Side-chain choices for a minibinder against an Anaerovibrio helix-turn-helix protein

The site on this Anaerovibrio helix-turn-helix protein is a long helical surface where leucines, isoleucines and aromatic rings lie among charged side chains. A binder has to cover the nonpolar patches while leaving the charges either paired or in water. Here an 81-residue minibinder meets the site with two helices.

Target sequence: MTIGERLKTFRKSIKKTQAEFGSLLGTSRDTITNYEIGRVEPTDTFIQLLVTKFSVSEKWLRTGEGEMYEETETTLFNSFAKQYDLSEAEQRAARYLLNLTSEERQQILHHIVRLAEAITSTDPKVNLSKIDKELAAYKEELLAAEKGLSASEATEEKDA

Starting binder: SRDEIMKADLQFVLRVFELVRALIAYIAVEAELKAALAAGGGEGLMKRRENKEELIKMQKQFKQKIKEFRQANKDEEEAEQ

Predicted complex (target, then binder):
Amino acid sequence: MTIGERLKTFRKSIKKTQAEFGSLLGTSRDTITNYEIGRVEPTDTFIQLLVTKFSVSEKWLRTGEGEMYEETETTLFNSFAKQYDLSEAEQRAARYLLNLTSEERQQILHHIVRLAEAITSTDPKVNLSKIDKELAAYKEELLAAEKGLSASEATEEKDA
Amino acid sequence: SRDEIMKADLQFVLRVFELVRALIAYIAVEAELKAALAAGGGEGLMKRRENKEELIKMQKQFKQKIKEFRQANKDEEEAEQ
Repeated sequence: MTIGERLKTFRKSIKKTQAEFGSLLGTSRDTITNYEIGRVEPTDTFIQLLVTKFSVSEKWLRTGEGEMYEETETTLFNSFAKQYDLSEAEQRAARYLLNLTSEERQQILHHIVRLAEAITSTDPKVNLSKIDKELAAYKEELLAAEKGLSASEATEEKDA
Repeated sequence: SRDEIMKADLQFVLRVFELVRALIAYIAVEAELKAALAAGGGEGLMKRRENKEELIKMQKQFKQKIKEFRQANKDEEEAEQ
């Protein structure tokens, strides 16, 4: 297959007319026709635009070797989702997170960390302190009861 | 490289998921502890002890995960500058 025939194959795979395809790529219908029939070689600029905009494999387009699309974020994501057995909702969340900018990622991590601190005993320590006091009282009761039984069970007791 | 960038992006996703899952687990254990404290009784006492120990373990894991996330953020900021 020629580069023009591969270009036509790609255009049809995304269900675009030559005019629509040209409009998406900033060129005329006639230019697309001339590329597809092999009258004019596609420019390097056109090929780079196609690769950038649609993730078409430059190697496949120029040579016919390999796949029409690069192994992409989609392929790596699918492997990731399978490896960690992500649910459909988790996959949607993962894609959302992957689309964040570096600044947005730092903001999301910052707020998740702040939320975790608010829930643990860092800032609302008073509530956990009340629970700790009650559990300390029960621990004293349990230790007193275990002293009556503890000689034979001390070797299996949980570490603190 | 682009492969390294994608793997770093997936690691970011894992860090968020691990922290969120740990948060949800901590909340669940805390709810069980509060229910056990309200219930009382001998079976309630054993459940309270188990929940307290699990809560302490989860809190330690949370604090360790937070330290790791803060360090990873600091490393990423330095690498990006």

All structures and all effects of edits come from computational prediction, and none is measured. Each trial edits the reference, the best binder so far, and is compared with it.

Trial 1 changes Phe12 to Val, Tyr26 to Leu, Lys60 to Met and Glu77 to Asp, and underperforms in silico. In the reference, Phe12 rests on target Leu97, Arg105 and Leu109, and Tyr26 on target Ile119 and Thr120. Losing both rings may leave these patches poorly covered, but the variant cannot be placed reliably enough to tell.

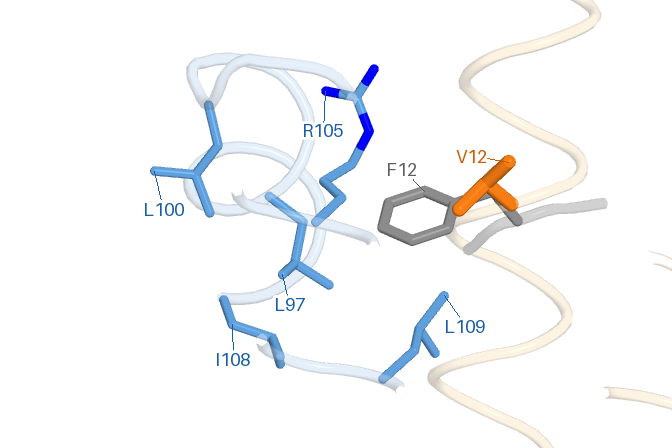
Phe12 to Val near target Leu97, Arg105 and Leu109, with the old side chain gray, the new one orange and target residues blue. Only one of the repeated predictions is pictured each time, with dashes for its possible hydrogen bonds; the description keeps to bonds found in a majority of the models.

Trial 2, Leu14 to Tyr with Phe62 to Ile, is predicted to bind far better and becomes the reference. Position 14 still meets target Phe80 and Tyr84, and position 62 target Thr120. The binder shifts, however, bringing its Leu45 against target Glu134 and Leu135 and its Arg48 into a salt bridge with that glutamate. The new seating may explain the gain, though neither edit is isolated.

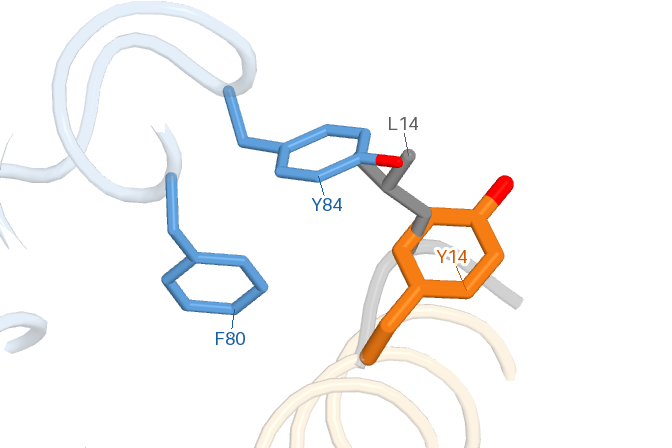
Leu14 to Tyr beside target Phe80 and Tyr84.

In trial 3, Asp9 to Glu and Met46 to Ile leave predicted binding about the same and are not kept. Glu9 preserves the salt bridge to target Arg105, while Ile46 only grazes target Leu135, which methionine packs against.

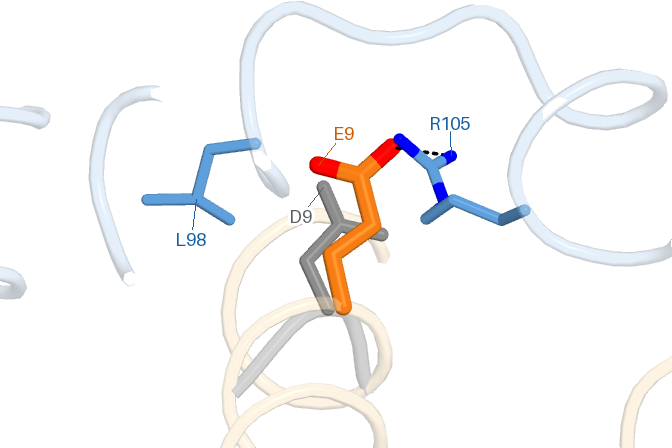
Asp9 to Glu beside target Leu98 and Arg105.

Trial 4 pairs Phe12 to Leu with Phe69 to Arg and is predicted to destabilize the complex severely. The reference rings cover target Arg105 and Ile108 from position 12 and target Leu109 from position 69. The variant has no dependable pose, so the lost ring at 12 and a new charge beside a leucine both remain possible causes.

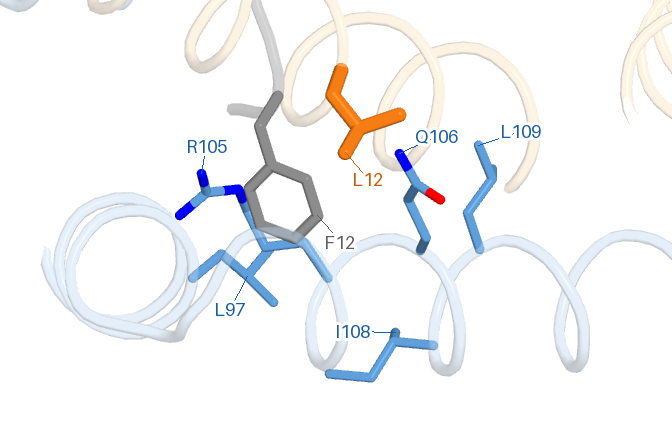
Phe12 to Leu near target Arg105, Ile108 and Leu109.

With Asp9 to Gly and Ile62 to Trp, trial 5 underperforms by a wide margin in silico. Glycine gives up the salt bridge to target Arg105, tryptophan reaches target Ala116 as well as Thr120, and the binder moves, separating its Arg49 from target Asp132. The bulky ring may upset the seating, and glycine may weaken the first helix.

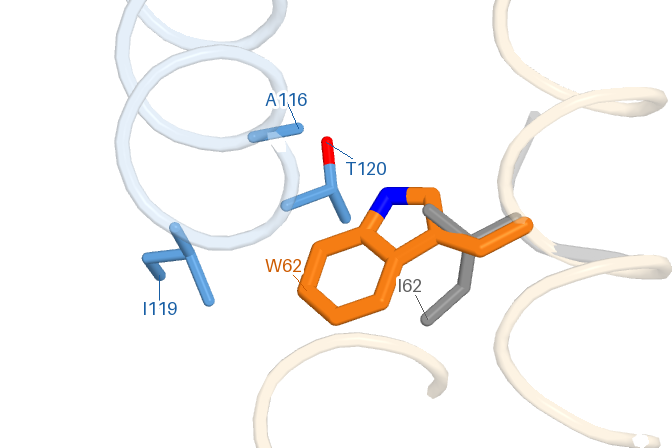
Ile62 to Trp near target Ala116 and Thr120, with the old binder laid onto the new pose.

Trial 6 changes Asp9 to Lys and Phe69 to Ala, outperforms the reference in silico and replaces it. Lys9 touches target Leu98 but puts a like charge near target Arg105, so the former salt bridge appears dispensable. Ala69 still meets target Leu109, which binder Phe12 now reaches too, and binder Leu10 gains target Phe77. Better nonpolar packing may outweigh the repulsion.

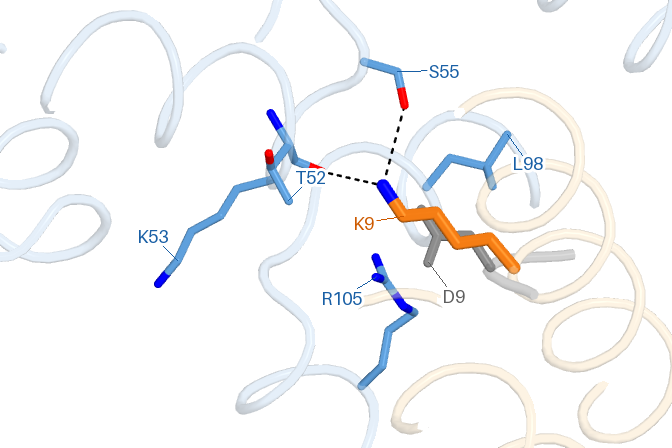
Asp9 to Lys near target Leu98 and Arg105.

Asp3 to Leu and Met6 to Tyr, in trial 7, make no clear predicted difference and are dropped. Leu3 trades a hydrogen bond to target Thr72 for added contact with target Glu71. Tyr6 covers target Glu73, Leu76 and Leu98, as methionine does.

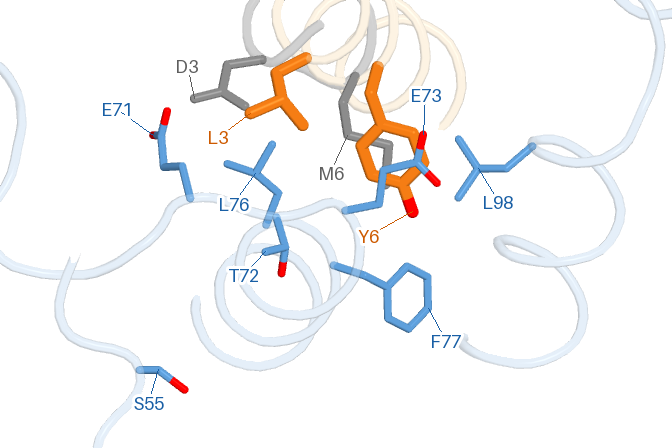
Met6 to Tyr and Asp3 to Leu near target Thr72, Glu73 and Leu76.

Trial 8 combines Tyr14 to Leu, Arg48 to Ala, Lys52 to Ala and Glu76 to Val. It is predicted to stabilize the complex, and all four carry forward. Leu14 keeps target Phe80 and Tyr84, Ala48 target Ile131, and Ala52 only target Leu128. Salt bridges from position 48 to target Glu134 and from 76 to target Arg105 disappear, while binder Asn73 and Glu77 gain hydrogen bonds to target Arg105 and Gln106. Binder Lys9 no longer crowds that arginine. This relief, or alanine's preference for helices, may contribute, but no single edit can be credited.

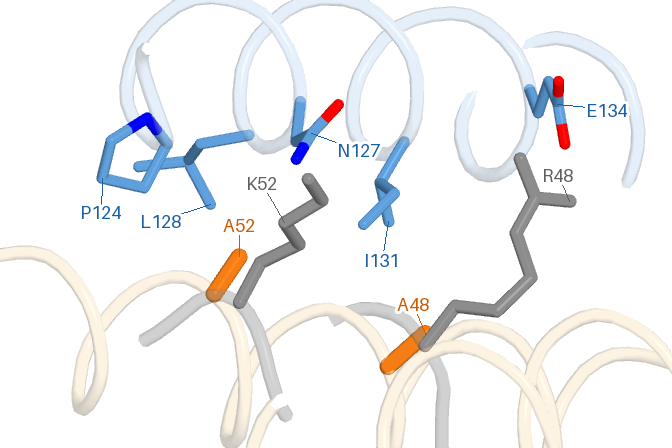
Lys52 to Ala and Arg48 to Ala near target Leu128, Ile131 and Glu134.

Trial 9 changes Arg2 to Tyr, Met6 to Tyr, Ala69 to Leu and Arg70 to Glu, and ties in silico, so the reference stands. Leu69 sits more fully on target Leu109 while binder Phe12 loses it, perhaps an even exchange. Positions 2 and 70 hardly engage the target before or after.

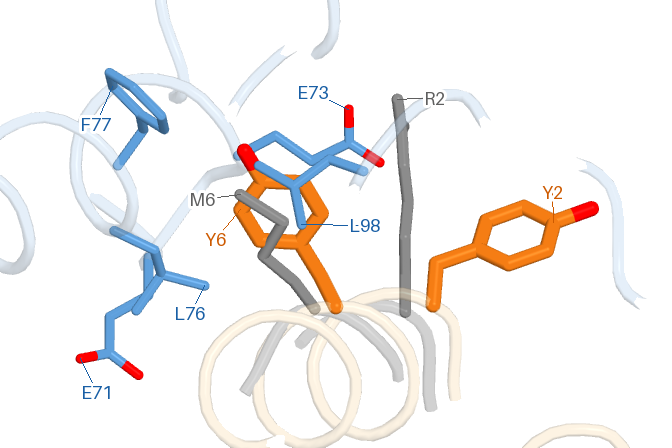
Met6 to Tyr and Arg2 to Tyr near target Glu73 and Leu76.

Predicted binding holds level in trial 10, Met6 to Tyr with Phe17 to Ile, and neither edit is kept. Ile17 retains target Leu86 and Glu90 but lacks the ring's reach to Ala93, Ala94 and Leu97. New hydrogen bonds from binder Tyr6 and Arg21 to the target backbone may compensate.

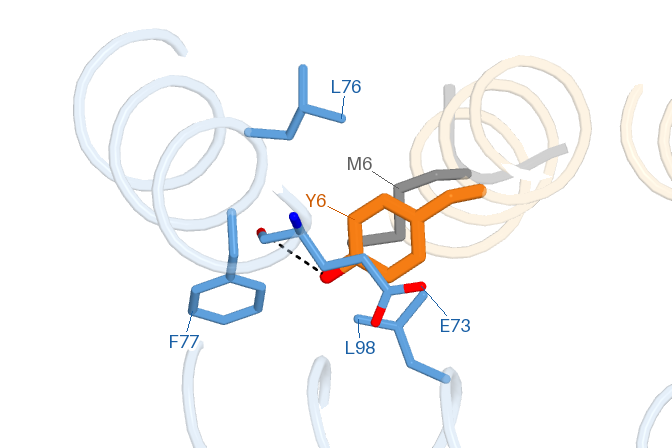
Met6 to Tyr beside target Glu73, Leu76, Phe77 and Leu98.

Trial 11 brings Met6 to Phe, Leu14 to Thr, Asn73 to Lys and Glu77 to Asp, and matches the reference in silico without displacing it. The smaller Thr14 still meets target Phe80 and Tyr84. Lys73 lies along target Arg105 without asparagine's hydrogen bond, and position 77 switches its hydrogen bond from target Gln106 to Ser102.

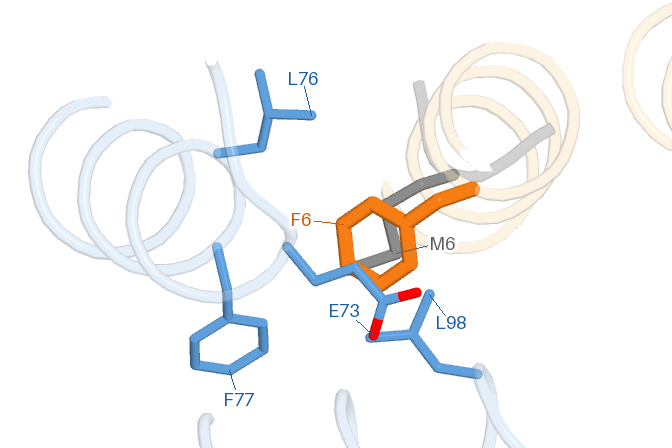
Met6 to Phe beside target Glu73, Leu76, Phe77 and Leu98.

In trial 12, Leu10 to Gln and Val16 to Phe are together neutral in silico and are set aside. Gln10 keeps target Phe80 but loses Leu76, Phe77 and Leu98, whereas Phe16 extends from target Leu97 to Ile108 and Ile112. A gain at one position may mask a loss at the other.

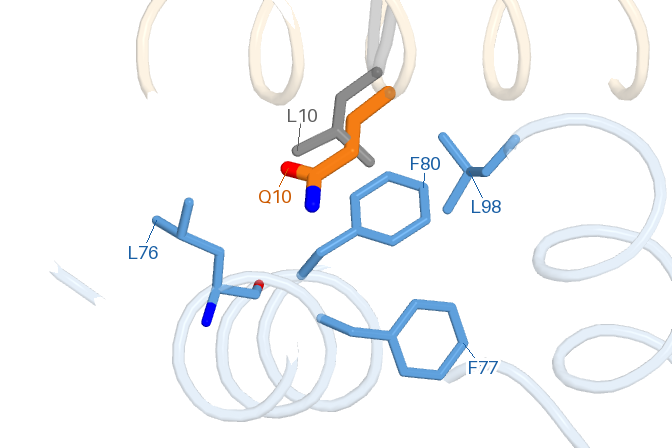
Leu10 to Gln among target Leu76, Phe77, Phe80 and Leu98.

Trial 13, Leu45 to Met with Ile56 to Val, is predicted to bind about as well as the reference, which stays. Met45 adds target Ile131 to Glu134 and Leu135, and Val56 keeps target Pro124 and Lys125. Both edits preserve nonpolar character.

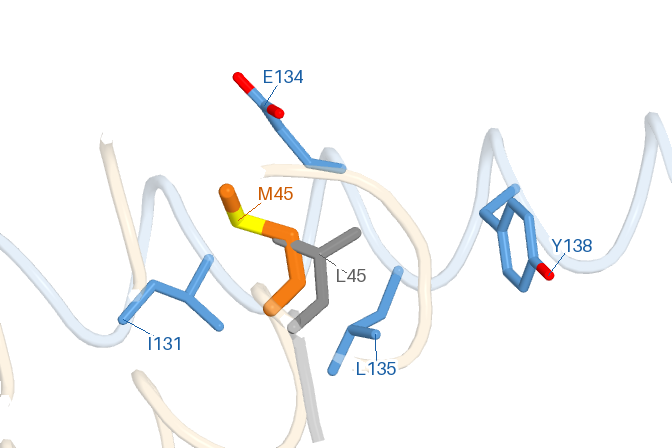
Leu45 to Met near target Ile131, Glu134 and Leu135.

Met6 to Tyr and Glu53 to Lys have little computed effect in trial 14 and are not retained. Tyr6 lacks methionine's contact with target Phe77. Position 53 leans on target Leu128 with either charge, suggesting that its carbon chain makes the contact.

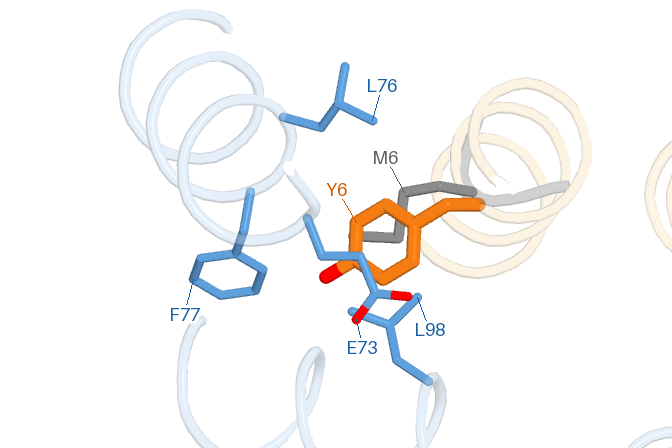
Met6 to Tyr near target Leu76, Phe77 and Leu98.

Trial 15 changes Ala52 to Val and Ile56 to Glu and comes out even in silico, leaving the reference in place. Val52 adds target Pro124 to Leu128, while Glu56 leaves that proline and forms a salt bridge with target Lys125. Such a pair may gain little if water already solvates both charges.

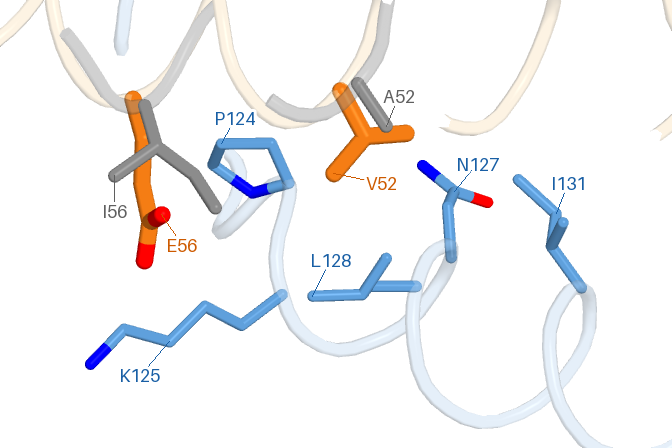
Ala52 to Val and Ile56 to Glu near target Pro124, Lys125 and Leu128.

Trial 16, Leu45 to Val with Ala69 to Lys, is predicted to bind worse. Val45 keeps target Glu134 and Leu135, but valine generally suits a helix less well. Lys69 presses on target Leu109 and Ile112, where alanine only brushes the leucine, and binder Phe12 loses that leucine. A charge on this nonpolar patch is a plausible cost, consistent with trial 4.

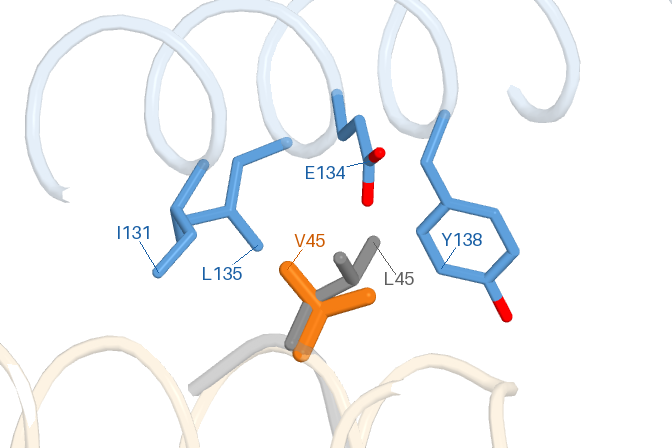
Leu45 to Val near target Glu134 and Leu135.

Trial 17 changes Val13 to Met, Arg21 to His, Leu23 to Ile and Val76 to Ile, and underperforms in silico. Positions 13 and 76 keep their partners, but His21 makes a hydrogen bond in place of the salt bridge to target Glu90, and Ile23 loses target Ile119. Binder Leu10 and Val16 also lose target Leu98 and Leu97, possibly crowded by Met13. Any of these could contribute.

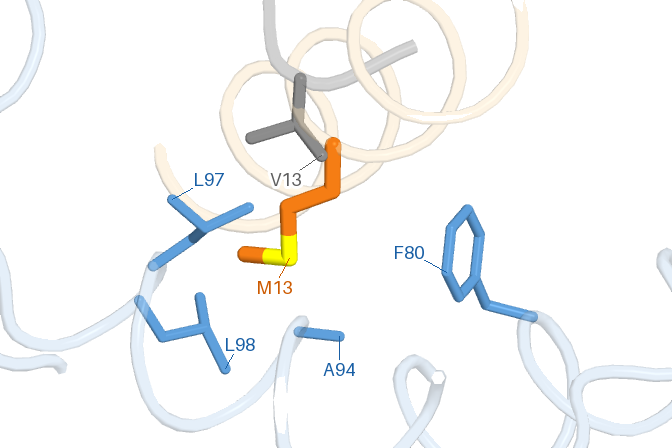
Val13 to Met among target Phe80, Ala94, Leu97 and Leu98.

The best design overall comes from trial 8 and is predicted to bind far better than the start, with a confidently modelled interface. It differs from the start by Lys9, Ala48, Ala52, Ile62, Ala69 and Val76.

Final binder: SRDEIMKAKLQFVLRVFELVRALIAYIAVEAELKAALAAGGGEGLMKARENAEELIKMQKQIKQKIKEARQANKDVEEAEQ

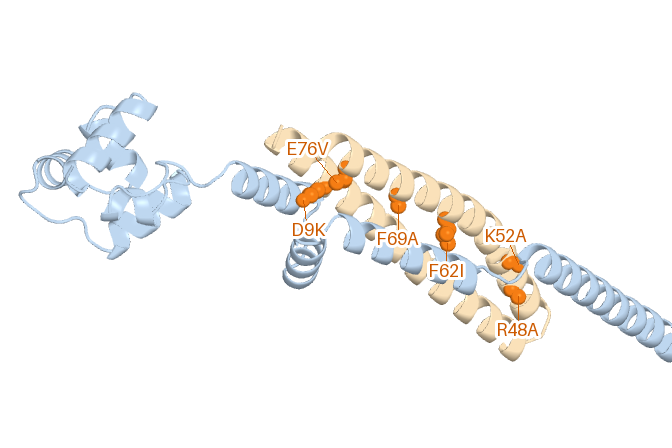
The final complex, with the target pale blue, the binder pale orange and side chains that differ from the start as orange spheres.

The predictions favor a long nonpolar face on the binder's first helix. Met6, Leu10, Val13, Leu14 and Phe17 cover the patch around target Phe80 and Leu98, Phe12 meets target Arg105 and Leu109, and Leu23 and Tyr26 meet target Ile119. Binder Arg21 pairs with target Glu90. Positions 6 and 14 accept several side chains, whereas both variants lacking the ring at 12 fare worse, each alongside other edits.

On the second helix, the predictions favor leucine or methionine at 45, isoleucine over an aromatic ring at 62, and alanine or leucine at 69. Small side chains suffice at 48 and 52, while binder Arg49, Gln59, Asn73, Glu77 and Glu80 supply polar contacts. Salt bridges from 9, 48 and 76 appear unnecessary. Judging from combined edits, the choices to avoid are a smaller aliphatic residue at 12, a positive charge at 69, glycine at 9 together with tryptophan at 62, and weakening the contacts of 21 and 23 at once.